A lone histidine sat in the middle of the binding site on the target, a putative mercuric reductase from Eubacteriales (possibly a single domain of it). Its helix also carried an arginine and a run of acidic side chains, and beside it lay a second acidic helix that ended in a leucine and a glycine-tyrosine loop.

Target sequence: MRKKLLVDGMTCMNCVRHLKEALEEDIQGVNVIEVSLEGKYALVDVDETVSKDMLKEVVEDLGYELKGIE

Starting minibinder, 86 residues: SNSRLSISERIREEYKRASREFVRRAMNTLDRMEEEIRRAIRAGDRREARRLIAEYLDELRYHKKNLPKRVARRLEREAAEIIAEA

Folding the sequences together gives this model.
Amino acid sequence: MRKKLLVDGMTCMNCVRHLKEALEEDIQGVNVIEVSLEGKYALVDVDETVSKDMLKEVVEDLGYELKGIE
Amino acid sequence: SNSRLSISERIREEYKRASREFVRRAMNTLDRMEEEIRRAIRAGDRREARRLIAEYLDELRYHKKNLPKRVARRLEREAAEIIAEA
């Protein structure tokens, strides 16, 4: 299932790398398709076992804010 | 939005916000220092690269106790990669 995570707080390309690595490493069943600094989003494919709370925890642990999921 | 949070929940939300800001600032500092190290490596300035790596490791050690464990572990892995490049 493909989801767009709306993320605030990313300011550089290293932030993009940190988010991609954290999402894929800390959560089983997440594959990152794209992270857009300018668009303020991460496009991901998630398995049915992945909850919003799991995604929120990872995003916020990096100091970013999960604004919503589309 | 939910503007009717209890007092205790408002306090918890402010702690979460401050914690996120702390992590973001630490990450920005370490990322900036990493760029300086990589610039020194590209310039062939090995003495400067080693000096900057030492400063980076001190900064990481300073922040490590207050970062989430998985974040700190990834930063330590990244530090090892930078050292291997130098």
């Amino acid at each position: 299932m493909r989801k767009k995570l709306l993320v605030d707080g990313m300011t550089c390309m290293n932030c993009v790398r940190h988010l991609k690595e954290a999402l894929e490493e800390d959560i089983q069943g997440v594959n990152v398709i794209e992270v857009s600094l300018e668009g303020k989003y991460a496009l991901v494919d998630v398995d049915e076992t992945v909850s919003k709370d799991m995604l929120k925890e990872v995003v916020e642990d990096l100091g970013y804010e999960l604004k919503g999921i589309e | 939005s939910n503007s009717r949070l209890s007092i205790s929940e408002r306090i918890r939300e402010e702690y979460k916000r401050a914690s996120r800001e702390f992590v973001r600032r630490a990450m920005n500092t370490l990322d900036r220092m990493e760029e300086e190290i990589r610039r020194a490596i590209r310039a062939g300035d090995r003495r400067e690269a080693r000096r900057l790596i030492a400063e980076y490791l001190d900064e990481l050690r300073y922040h490590k106790k207050n970062l989430p464990k998985r974040v700190a572990r990834r930063l330590e892995r990244e530090a090892a990669e930078i050292i291997a490049e130098a």

The binder's first helix set Arg20, Val23 and Arg24 around the target's Gly63, and Met27 and Asp31 against the histidine, His18. Its third helix paired Arg74 and Arg77 with the acidic run. All structures and binding effects described here were estimated by computation and would need confirming by experiment.

In comparison to the starting design, the binder carrying proline in place of Val23 showed a large loss of predicted affinity. The valine had rested against the target's Leu62 and Gly63, whereas the variant could not be placed reliably on the target. Proline lacks a backbone amide hydrogen, so it probably disturbed the first helix just where it met the target.

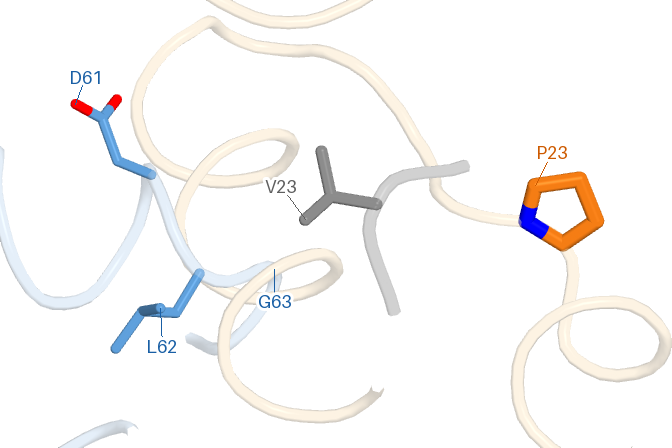
Proline in place of Val23, laid onto the earlier pose, with the old side chain gray, the new one orange, and target residues Asp61, Leu62 and Gly63 blue. Only one of the repeated predictions is pictured each time, with dashes for its possible hydrogen bonds; the text counts only contacts that most of the models share.

The second trial put arginine in place of Met27, and predicted binding worsened. The methionine had touched only the target's His18, while the arginine also reached Tyr64 and Leu62, hydrogen bonding to the leucine's backbone. Other contacts formed too, but the binder's Arg20, Pro68 and Arg70 each lost one. Accommodating the long, charged side chain may have shifted the rest of the interface.

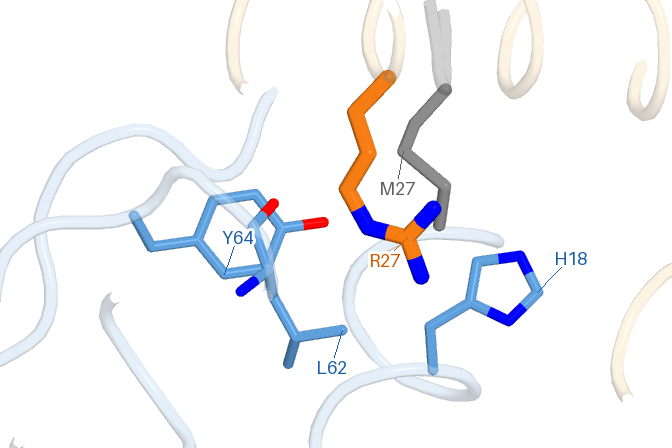
Arginine in place of Met27, with target residues His18, Leu62 and Tyr64.

The prediction for asparagine in place of Asp31 placed it below the starting design. The amide kept the hydrogen bond to the target's His18, touched Cys12 and added a backbone hydrogen bond with Asn14. However, a negative charge was gone, and the binder's Arg38 now lay near the target's Arg17, suggesting a poorer balance of charge.

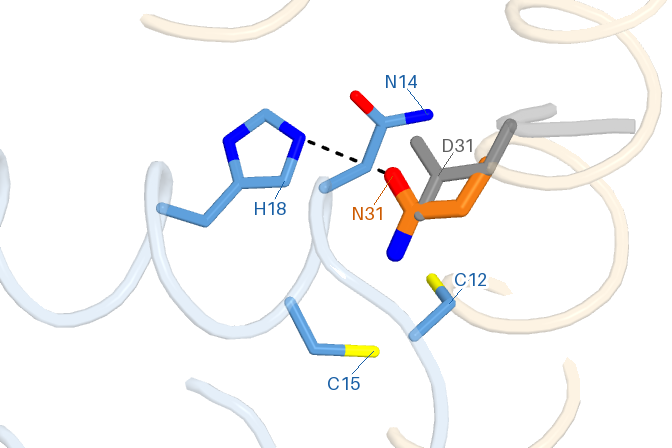
Asparagine in place of Asp31, with target residues Cys12, Asn14, Cys15 and His18.

Modeling suggested that, with tyrosine in place of Asp31, the binder lost much of its affinity. The aspartate had fitted against the target's Asn14 and His18, but no dependable arrangement emerged for the variant. A bulky, neutral ring was presumably a poor substitute for a small acid there.

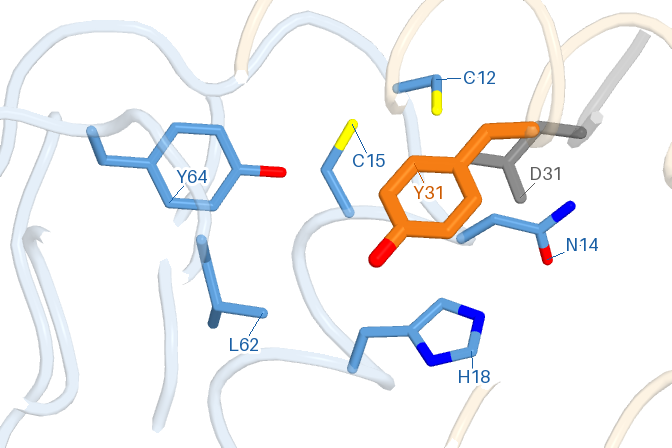
Tyrosine in place of Asp31, with target residues including Asn14, His18 and Tyr64.

With leucine in place of Val23, binding was expected to be poorer. The leucine lay against the target's Asp61, giving up the valine's contacts with Leu62 and Gly63. Although the binder's Met27 and Val71 picked up Leu62, the close approach to the glycine seemed to suit the shorter valine.

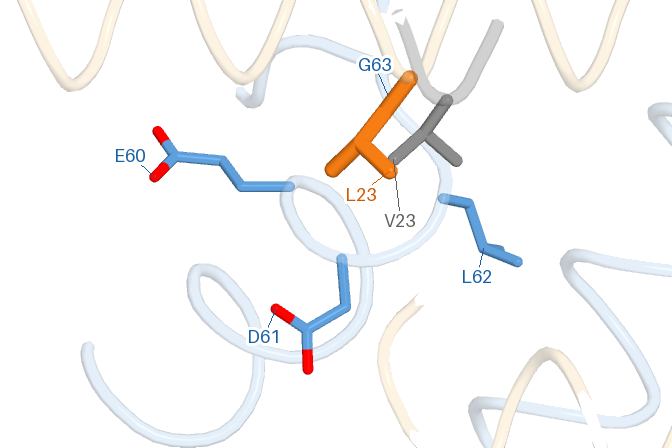
Leucine in place of Val23, with target residues Glu60 through Gly63.

Compared with the starting design, the binder carrying leucine in place of Ser3 showed essentially no change in predicted affinity. Neither residue made lasting contact with the target from this amino-terminal loop, and the edit was not kept.

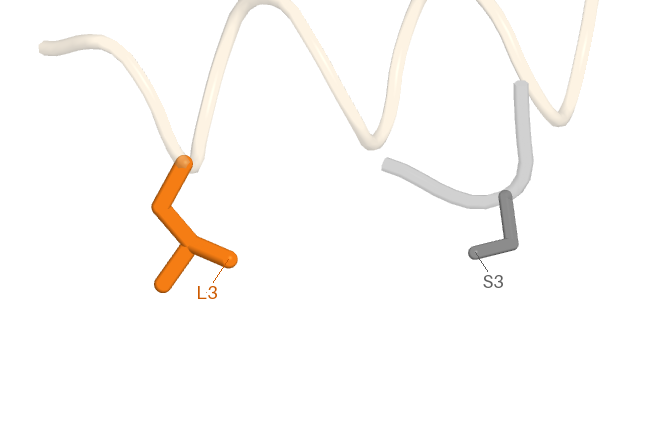
Leucine in place of Ser3, with the old binder laid onto the new pose.

Next came asparagine in place of Arg74, and modeled binding worsened sharply. From the third helix, the arginine had lain against the target's Ala22 and formed salt bridges with both Glu25 and Asp26. The variant had no convincing bound position, probably because a short, neutral amide could supply neither the reach nor the charge.

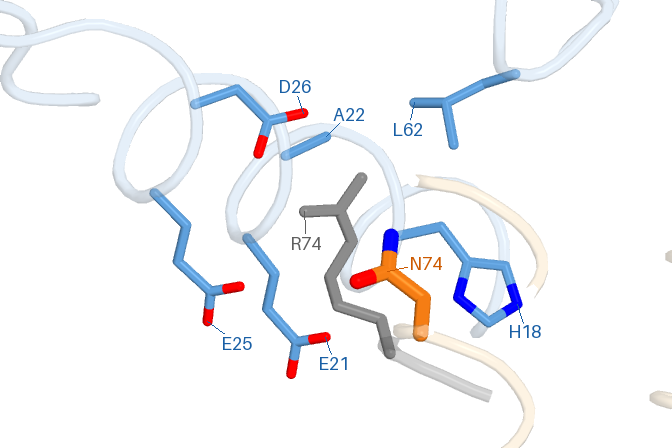
Asparagine in place of Arg74, with target residues including Ala22, Glu25 and Asp26.

Computation placed histidine in place of Arg20 below the starting design. The histidine still touched the target's Glu60 and Gly63, but the salt bridge to Glu60 gave way to a hydrogen bond with its backbone, and the binder's Val71 lost contact with the target's Asp61. A mostly uncharged ring was plausibly a weaker partner for this acidic edge.

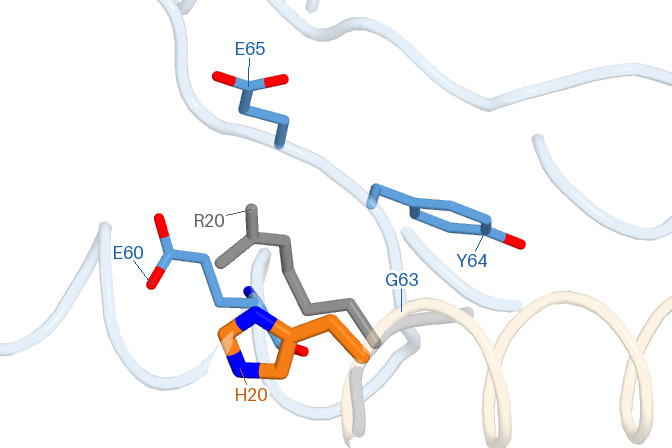
Histidine in place of Arg20, with target residues Glu60, Gly63, Tyr64 and Glu65.

Modeling suggested that, with proline in place of Ile7 and alanine in place of Ile11, the binder gained affinity. This variant became the current lead. Neither position contacted the target steadily, before or after, yet the binder's Arg70 gained contacts with the target's Val58 and Asp61, as did Val71 with the target's Leu62. Proline is often tolerated near the beginning of a helix, as it was here, and the pair may have adjusted how the helices sat. Neither edit could be credited alone.

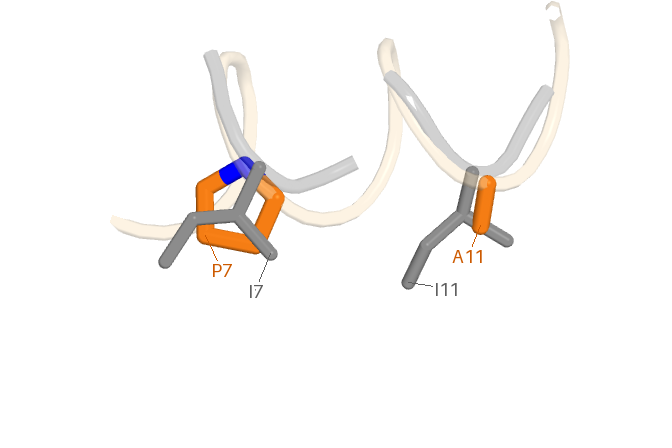
Proline in place of Ile7 and alanine in place of Ile11, with the old binder laid onto the new pose.

With valine in place of Pro68, binding was predicted to be far poorer than for the current lead. The proline had met the target's Asp61 from the loop before the third helix, and without it no trustworthy complex was obtained. Its rigid ring may have helped position that helix and its arginines.

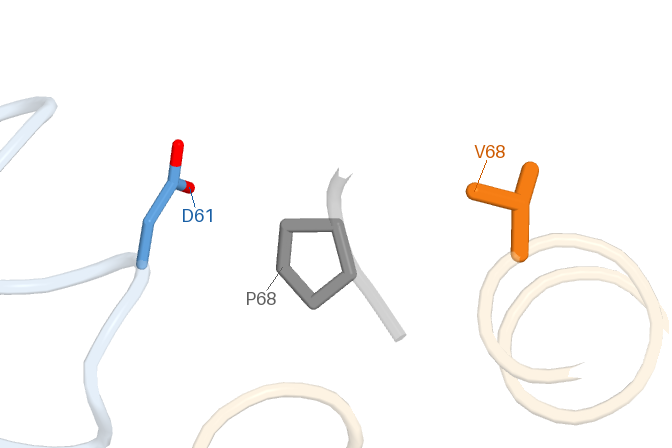
Valine in place of Pro68, laid onto the earlier pose, with target residue Asp61.

In comparison to the current lead, the binder carrying glutamine in place of Leu75 showed a gain in computed affinity, and the edit was carried forward. The leucine, in the third helix, had made no consistent contact, and the glutamine only grazed the target's His18. A polar side chain may have suited that neighborhood, but so faint a contact did not explain the gain.

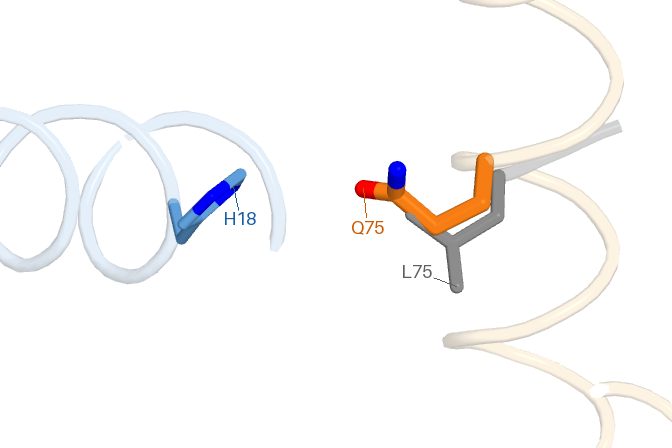
Glutamine in place of Leu75, with target residue His18.

The following trial put leucine in place of Met27, and predicted binding held. Leucine leaned on the target's His18 as methionine had, while the binder's Arg70 added a contact with the target's Glu57. Taken with the earlier arginine, this suggested a preference for a medium-sized hydrophobic residue. The current lead kept its methionine.

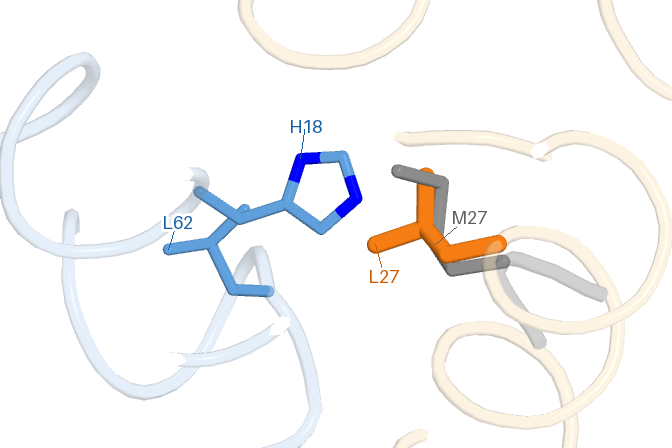
Leucine in place of Met27, with target residues His18 and Leu62.

The prediction for glutamine in place of Glu34 put it above the current lead, which it replaced. This first-helix glutamate had formed a salt bridge with the target's Arg17 in the starting design, but by now it only brushed that residue, as did the glutamine. There was apparently little to lose by removing the charge, though the contacts left the improvement unexplained.

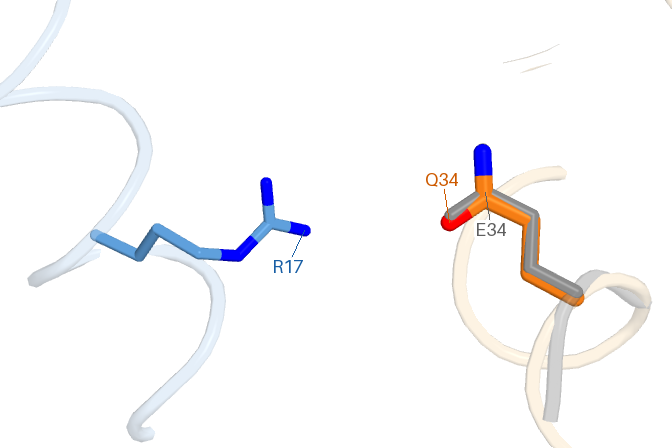
Glutamine in place of Glu34, with target residue Arg17.

Modeling suggested that, with leucine in place of Asn2, the binder retained its affinity. Like its neighbor at position 3, this loop residue had no stable contact with the target in either form, and the current lead stayed unchanged.

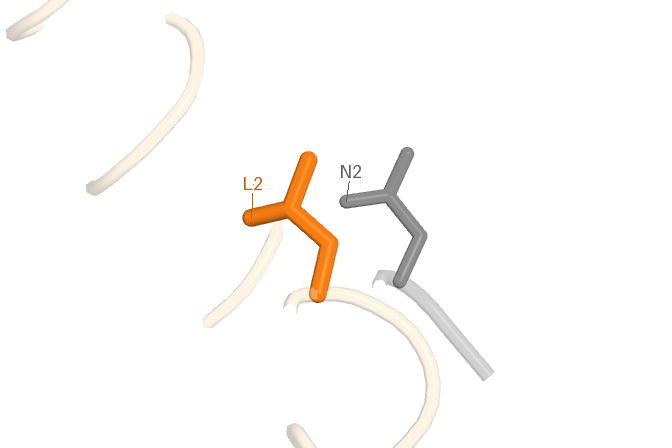
Leucine in place of Asn2, with no target residue near enough to draw.

With leucine in place of Arg24 and valine in place of Arg77, binding was expected to be much poorer than for the current lead. The leucine still touched the target's Gly63 and Tyr64, but lost Gly9 and the hydrogen bond to the Gly63 backbone. The valine gave up the salt bridge to the target's Glu25. Each edit removed a polar interaction that a hydrocarbon side chain cannot make, so either or both could have been responsible.

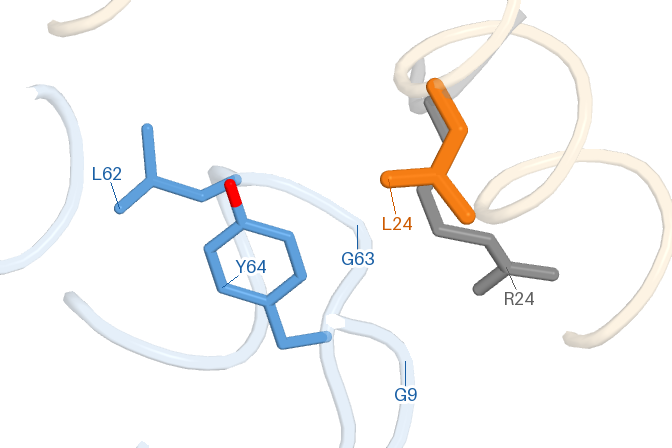
Leucine in place of Arg24, with target residues Gly9, Leu62, Gly63 and Tyr64.

Compared with the current lead, the binder carrying glutamine in place of Ser19 and aspartate in place of Glu35 showed about the same predicted affinity. Both sat in the first helix, where position 19 remained without a steady partner and either acid at position 35 merely skimmed the target's Asn14. Neither edit was kept.

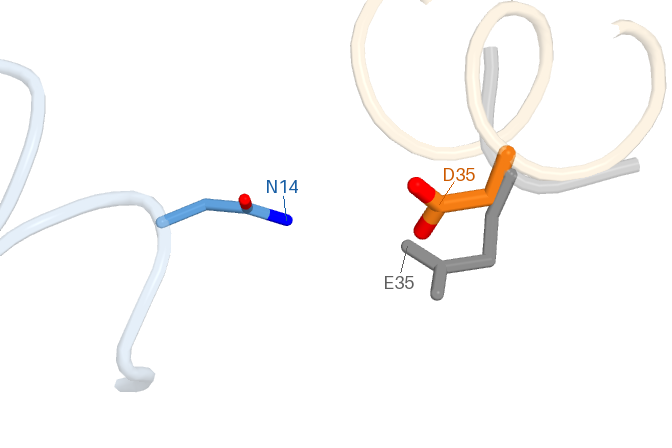
Aspartate in place of Glu35, with target residue Asn14.

Then came leucine in place of Asp31, and modeled binding worsened greatly. In the current lead, the aspartate had formed a salt bridge with the target's Arg17 and a hydrogen bond with His18. Leucine lost both, although it nestled against Asn14, Cys15 and His18 and made a backbone hydrogen bond with Asn14. Despite some new contacts nearby, the binder's Arg24 also lost its Gly63 hydrogen bond and Tyr64 contact, and Met27 left the target's His18. All three replacements tried for Asp31 were neutral and all fared worse, which pointed to a need for its charge.

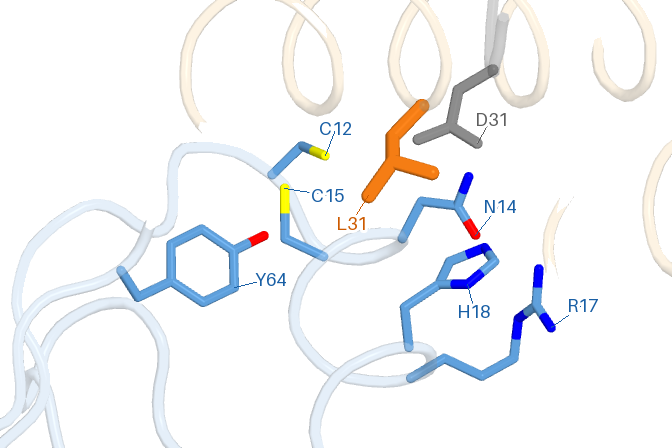
Leucine in place of Asp31, with target residues including Asn14, Cys15, Arg17 and His18.

The best design overall therefore carried proline in place of Ile7, alanine in place of Ile11, and glutamine in place of both Glu34 and Leu75. It was predicted to bind far better than the start, with a confidently modeled interface.

Final sequence: SNSRLSPSERAREEYKRASREFVRRAMNTLDRMQEEIRRAIRAGDRREARRLIAEYLDELRYHKKNLPKRVARRQEREAAEIIAEA

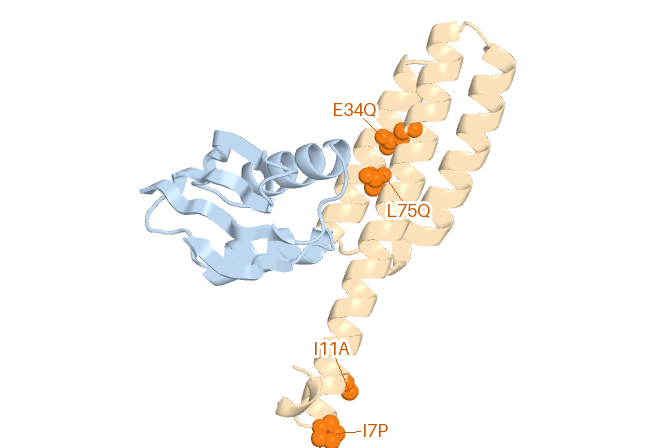
The whole final complex, with the target pale blue, the binder pale orange, and side chains that differ from the start as orange spheres.

Taken together, the predictions favored a binder that met the target's acids with long, positive side chains. In the final design, the binder's Arg74 bridged the target's Glu25 and Asp26, supported by Arg73 and Arg77. Its Arg70 reached the target's Asp26, Glu57 and Asp61, and its Arg20 now paired with the target's Glu65. Opposite the target's Arg17 and His18, the preference was for a small acid at binder position 31, with methionine or leucine at 27. Around the target's Asp61, Leu62 and Gly63, it was for a compact valine at 23, a loop proline at 68 and possibly a hydrogen-bonding arginine at 24, which was never tested alone.

The predictions disfavored neutralizing the binder's Asp31, Arg74 or Arg20, replacing Pro68, or placing proline or leucine at 23 or arginine at 27, even when new contacts appeared. The computed gains came from edits at the rim of the interface or away from it, with its central side chains left in place.